Side-chain changes in a minibinder directed at Rrp5

The target is the rRNA biogenesis protein Rrp5 from Acidaminococcus, or possibly one domain of it.

Target sequence: MNDVLLKDAIVEIRTCGEFLVKYAATLEEELKKANHPEPVAETVKVEEPALTLEMVRKVAADKSRSGFTKEVRSLIQKYGANKLSDVNAESYVPFMKELEEFGNGK

Its site is mostly helical and is modelled in complex with a 66-residue minibinder of three helices.

Starting binder: SSEEEETDKIVKKLAKKYDKAFEKLIEATEDEELKKELKKLKDAVADVFYEMALEYPDPEMFKPLQ

Predicted complex (target, then binder):
């Protein structure tokens, strides 16, 4: 019977849950900063759809999880950043295009 | 950097560790609807680890899970 292994898995999942709650609080703090202190170009925003950090983060993480971690890191550095949130929003469209090419054979 | 490389190694290891923990919970679950939700949660947790690595390339962020 796998009762001992199940008990260990339950403890591990609880530890992960506690950690994720703290991470979610950190993200909430970042969202507050992004929404309030940056009324940038709200008055002249063109009709072109803008990518959000959340959309880019999801694709970048999917690519990293799929085996392209080094490529994703290099791309972040190519755009002058050390972490994904430091990539300028003006660059999200070309950044996303390059992300999507990982794994497509081009 | 060496911190980015170490972070990536830690995250890959953590994602595998928790995938296995979730698989054992799923195996012990008889309710098919609950199994589906646990499989979704398993994948969501792994995705979050990879998102964190891209935002916090610092091994110390993951120390509580080590």
């Amino acid at each position: 019977m796998n009762d001992v292994l199940l008990k260990d898995a339950i403890v591990e999942i609880r530890t992960c849950g506690e950690f994720l709650v703290k991470y979610a609080a950190t993200l909430e703090e970042e969202l507050k900063k992004a929404n309030h202190p940056e009324p940038v170009a709200e008055t002249v925003k063109v009709e072109e759809p803008a990518l959000t950090l959340e959309m880019v983060r999801k694709v970048a993480a999917d690519k990293s999880r799929s085996g392209f971690t080094k490529e994703v890191r290099s791309l972040i550095q190519k755009y002058g950043a050390n972490k994904l949130s430091d990539v300028n929003a003006e660059s999200y469209v070309p950044f996303m295009k390059e992300l999507e090419e990982f794994g497509n054979g081009k | 950097s060496s911190e980015e490389e170490e972070t990536d190694k830690i995250v890959k290891k953590l994602a595998k560790k928790y995938d296995k923990a979730f698989e054992k919970l799923i195996e012990a679950t008889e309710d098919e609807e609950l199994k589906k939700e646990l499989k979704k949660l398993k994948d969501a947790v792994a995705d979050v680890f990879y998102e964190m690595a891209l935002e916090y390339p610092d091994p110390e962020m993951f120390k509580p899970l080590q």

One part of the site presents nonpolar and aromatic target residues, including L5, A9, I13, F19 and Y23. The other mixes the target's A60, A61, V72 and L84 with charged R57, D62, R65 and R73. All structures are computer-generated, and effects on binding are predicted from them rather than measured.

1. The first candidate changes D to L at position 47, and predicted binding rises sharply. In the binder's second helix, D47 forms a salt bridge with target R65 but lies close to the like charge of target D62. Leucine instead rests against target A61 and D62. Relief of repulsion and added packing probably outweigh the lost bridge, and L47 is carried forward.

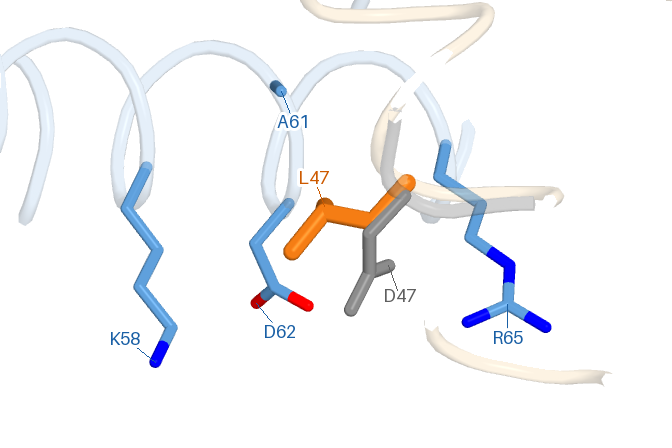
D to L at position 47, with the old side chain gray, the new one orange and target K58, A61, D62 and R65 blue. Dashes in these pictures mark polar contacts in a single prediction; the text goes by what most predictions agree on, which may be fewer bonds.

2. Changing A to Q at position 46, L to W at 47, L to I at 54 and P to W at 57 gives a large predicted regression from the best design so far. The binder can no longer be placed reliably, so contacts cannot explain the result. Crowding is possible, but no single change can be blamed.

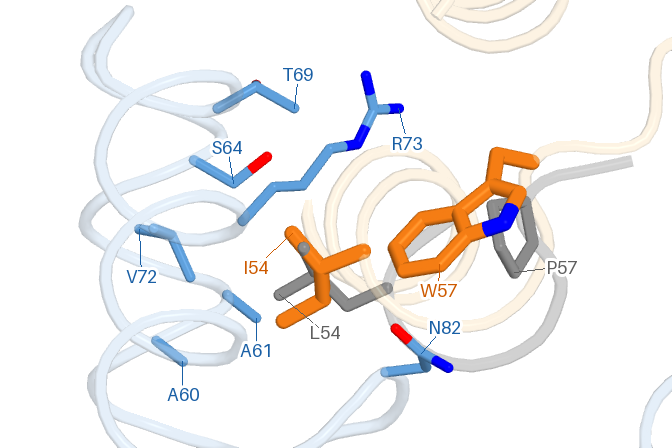
L to I at position 54 and P to W at 57, near target A60, V72, R73 and N82.

3. By the model's reckoning, D to Y at position 8 makes a much weaker binder than the best design so far. This first-helix residue still touches target T69 but loses its salt bridge to target R73, which also loses its hydrogen bond to the backbone of binder A53. The aspartate may hold that arginine in place.

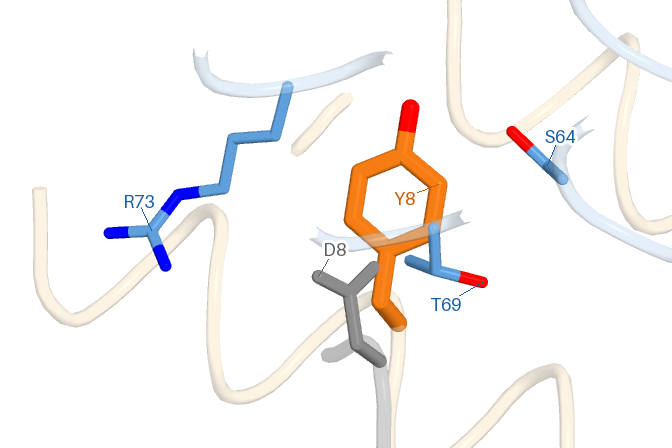
D to Y at position 8, with target S64, T69 and R73.

4. The candidate with K to R at position 24, set against the best design so far, is predicted to bind about equally well. From the first helix, lysine touches target A9, while arginine also reaches target L5. The extra reach appears to add little, and K24 stays.

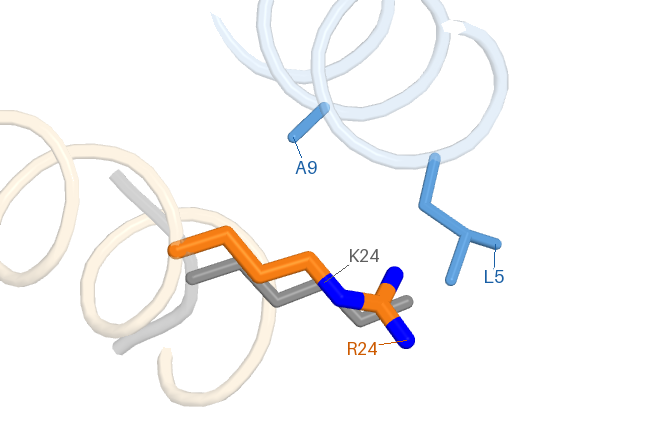
K to R at position 24, with target L5 and A9.

5. With M changed to F at position 61, modelled binding rises. In the third helix, methionine lies against target Y23, whereas phenylalanine meets target F19. A rigid ring plausibly suits this aromatic patch better than a flexible chain. F61 joins L47 in the best design so far.

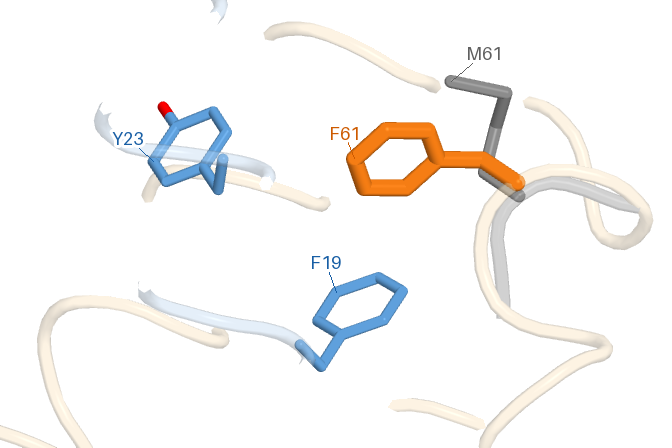
M to F at position 61, with target F19 and Y23.

6. Changing L to I at position 65 makes no appreciable predicted difference from the best design so far. Both isomers contact target T15 and F19 from the end of the third helix, suggesting that either shape fits. L65 is retained.

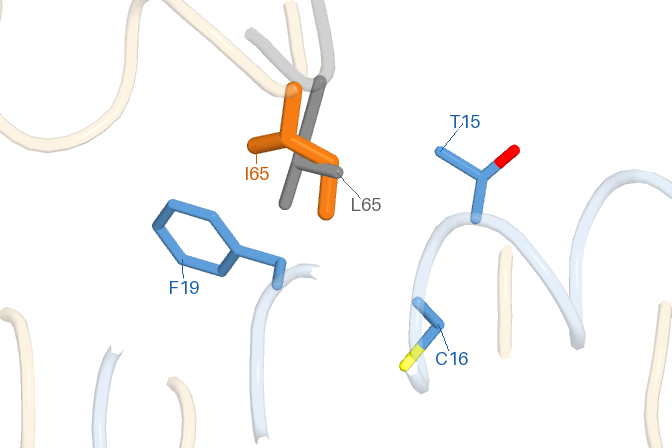
L to I at position 65, with target T15, C16 and F19.

7. As modelled, Y to N at position 18, L to Q at 47, L to F at 54 and F to M at 61 make a weaker binder than the best design so far. Positions 18 and 61 now only graze target C16 and F19, respectively. Binder Q47 trades packing for hydrogen bonds to target R65 and the K58 backbone, while binder F54 reaches target I76 and keeps its backbone bond to target L84. Lost nonpolar contact may be responsible, though the changes are not separated.

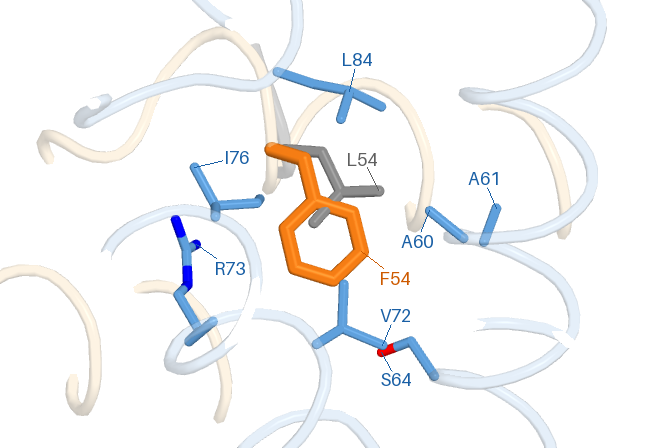
L to F at position 54, with target A60, V72, I76 and L84.

8. The change of K to R at position 24, now made alongside F61, is predicted to match the best design so far. Arginine again adds target L5 to the contact with target A9, and again is not adopted.

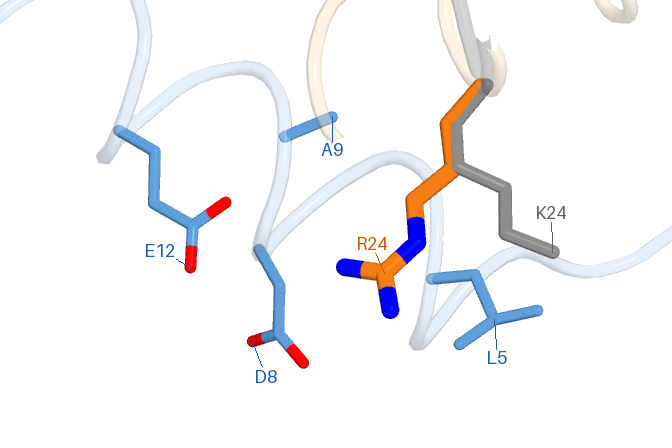
K to R at position 24, with target L5, D8, A9 and E12.

9. When F is changed to L at position 61, predicted binding drops. Leucine scarcely reaches target F19, against which the ring rests. Since methionine also trails phenylalanine, the position seems to need aromatic size or shape beyond simple hydrophobicity. F61 stays.

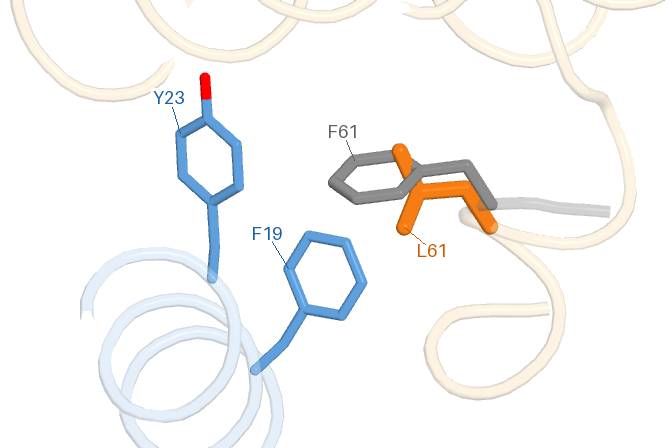
F to L at position 61, with target F19 and Y23.

10. Changing Y to R at position 18, L to F at 47, Y to D at 50 and P to V at 64 brings a steep predicted decline from the best design so far. No dependable arrangement of the complex emerges, leaving the cause uncertain. One possibility is that charged groups poorly replace the tyrosines covering target E12 and C16 (position 18) and target A61, S64 and R65 (position 50).

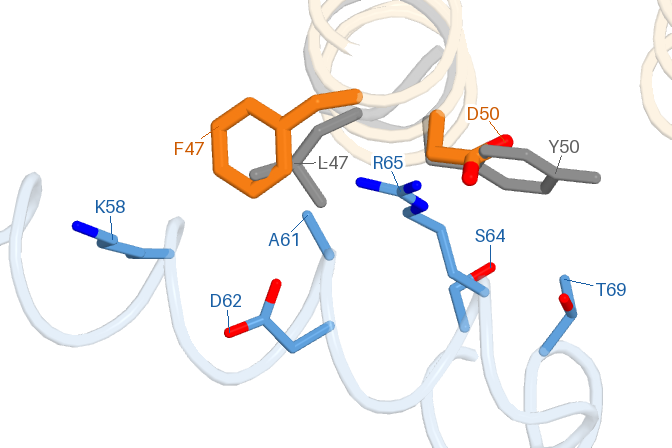
L to F at position 47 and Y to D at 50, near target A61, D62, S64 and R65.

11. In the model's estimate, P to D at position 57 makes a far weaker binder than the best design so far. The loop proline leans on target K83, while aspartate finds no lasting partner despite that nearby positive charge. Proline's rigidity may also help shape the loop.

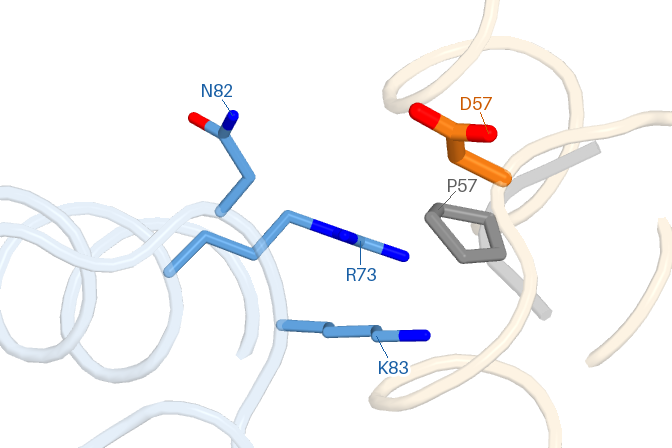
P to D at position 57, with target R73, N82 and K83.

12. The candidate with Y to Q at position 18 is computed to be roughly equivalent to the best design so far. Glutamine keeps this first-helix contact with target C16 and replaces packing against target E12 with a hydrogen bond to its backbone. Binder K17 also gains a salt bridge to that glutamate. These polar contacts may offset the missing ring, but Y18 is retained.

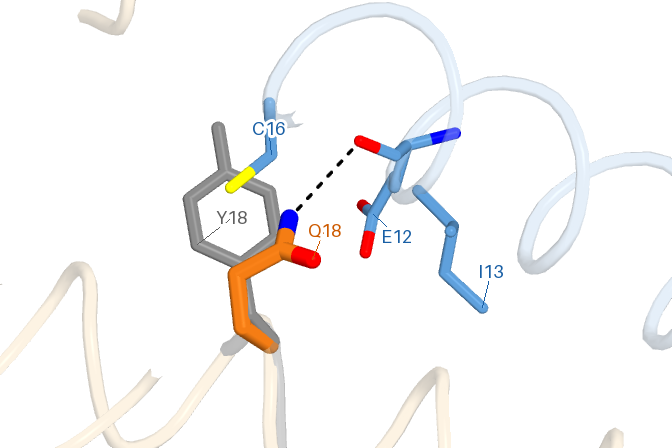
Y to Q at position 18, with target E12, I13 and C16.

13. With D to S at position 19, K to R at 24, K to E at 40 and Y to H at 56, predicted binding rises. Neither S19 nor E40 engages the target consistently, binder R24 adds target L5, and binder H56 meets target Y23 as the loop tyrosine does. The contacts offer no clear explanation, and R24 alone makes little difference. All four changes are carried forward.

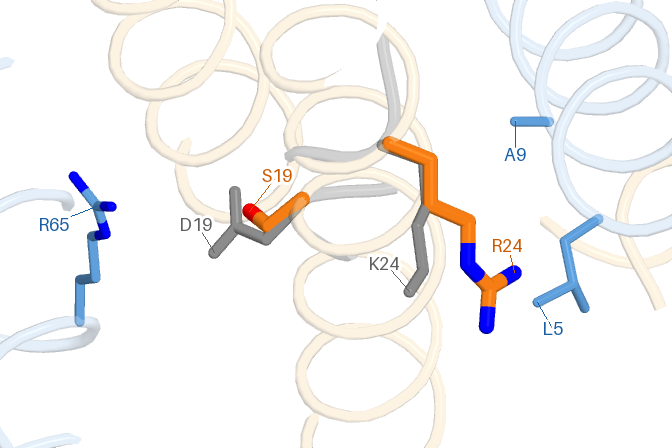
K to R at position 24 and D to S at 19, with target L5, A9 and R65.

14. Changing L to Y at position 25, D to N at 43, E to S at 51 and H to V at 56 is a predicted step back from the best design so far. Positions 25 and 56 loosen their hold on target I13 and Y23, respectively, and position 51 loses target A61. At position 43, the salt bridge to target R65 becomes a hydrogen bond. Any of these losses could contribute.

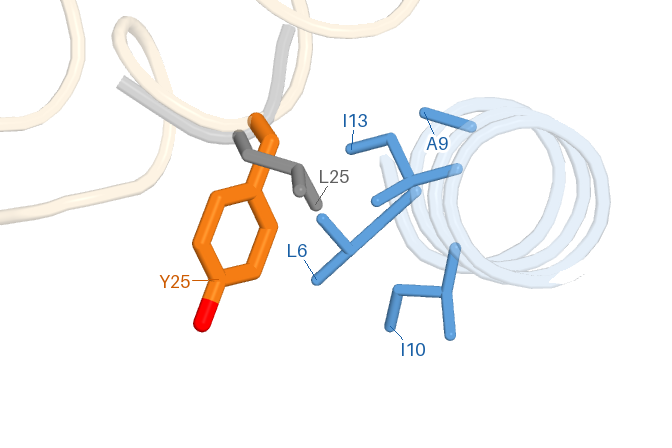
L to Y at position 25, with target L6, A9, I10 and I13.

15. By the model's reckoning, R to K at position 24, V to A at 48, H to Y at 56 and F to M at 61 make a weaker binder than the best design so far. Position 24 leaves target L5 and A9, position 48 remains marginal, and position 56 adds target T26. Methionine only brushes target F19 and Y23, consistent with the earlier preference for phenylalanine, although its share is not isolated here.

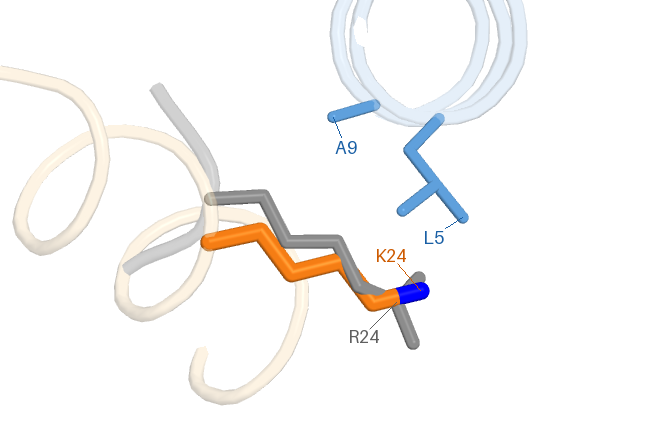
R to K at position 24, with target L5 and A9.

16. The candidate with Y to N at position 18, L to I at 25, D to E at 43 and H to I at 56, set against the best design so far, is predicted to bind more weakly. Binder N18 loses target E12, yet binder I25 adds target A9 and I10, and positions 43 and 56 keep target R65 and Y23, respectively. These largely preserved contacts do not account for the decline.

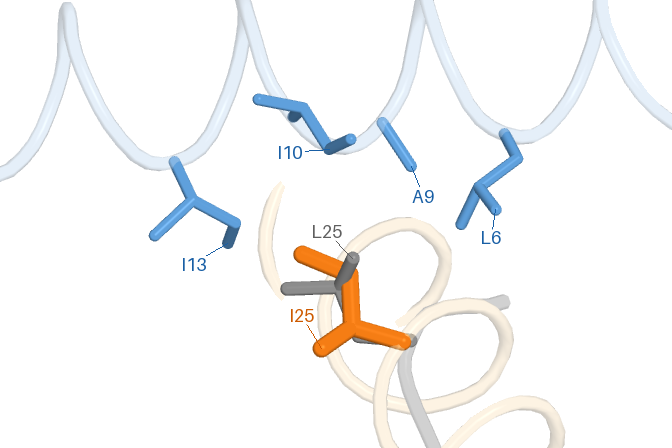
L to I at position 25, with target L6, A9, I10 and I13.

The best design overall is candidate 13, which differs from the start by S19, R24, E40, L47, H56 and F61. Its interface is modelled with confidence, and it is predicted to bind far better than the starting binder.

Final binder: SSEEEETDKIVKKLAKKYSKAFERLIEATEDEELKKELKELKDAVALVFYEMALEHPDPEFFKPLQ

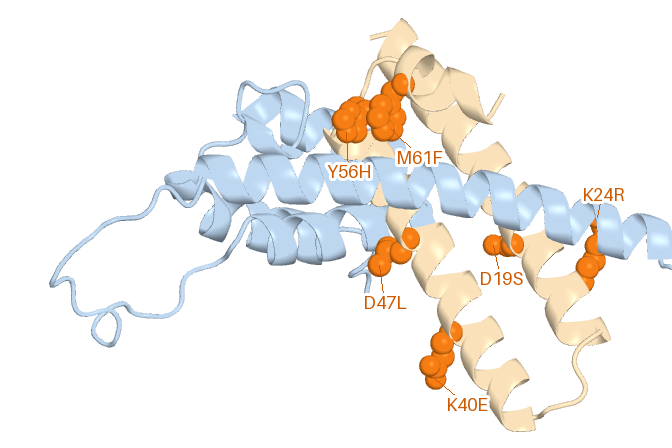
The final complex, with the target pale blue, the binder pale orange and side chains that differ from the start as orange spheres.

The predictions favor a binder with leucine at position 47 against target A61 and D62, and an aromatic ring at 61 against target F19 and Y23. They also favor keeping aspartate at 8 for target R73 and proline at 57 beside target K83. Other modelled contacts are not tested individually: binder F22 and L25 cover target I13, binder Y50 and L54 supply packing around target A61, and acidic binder D43 and E55 pair with target R65 and R57, respectively. Binder positions 18, 24 and 65 tolerate glutamine, either lysine or arginine, and isoleucine, in that order. The predictions argue against a negative charge beside target D62, an aliphatic replacement for the ring at 61, and giving up either the salt bridge at 8 or the loop proline.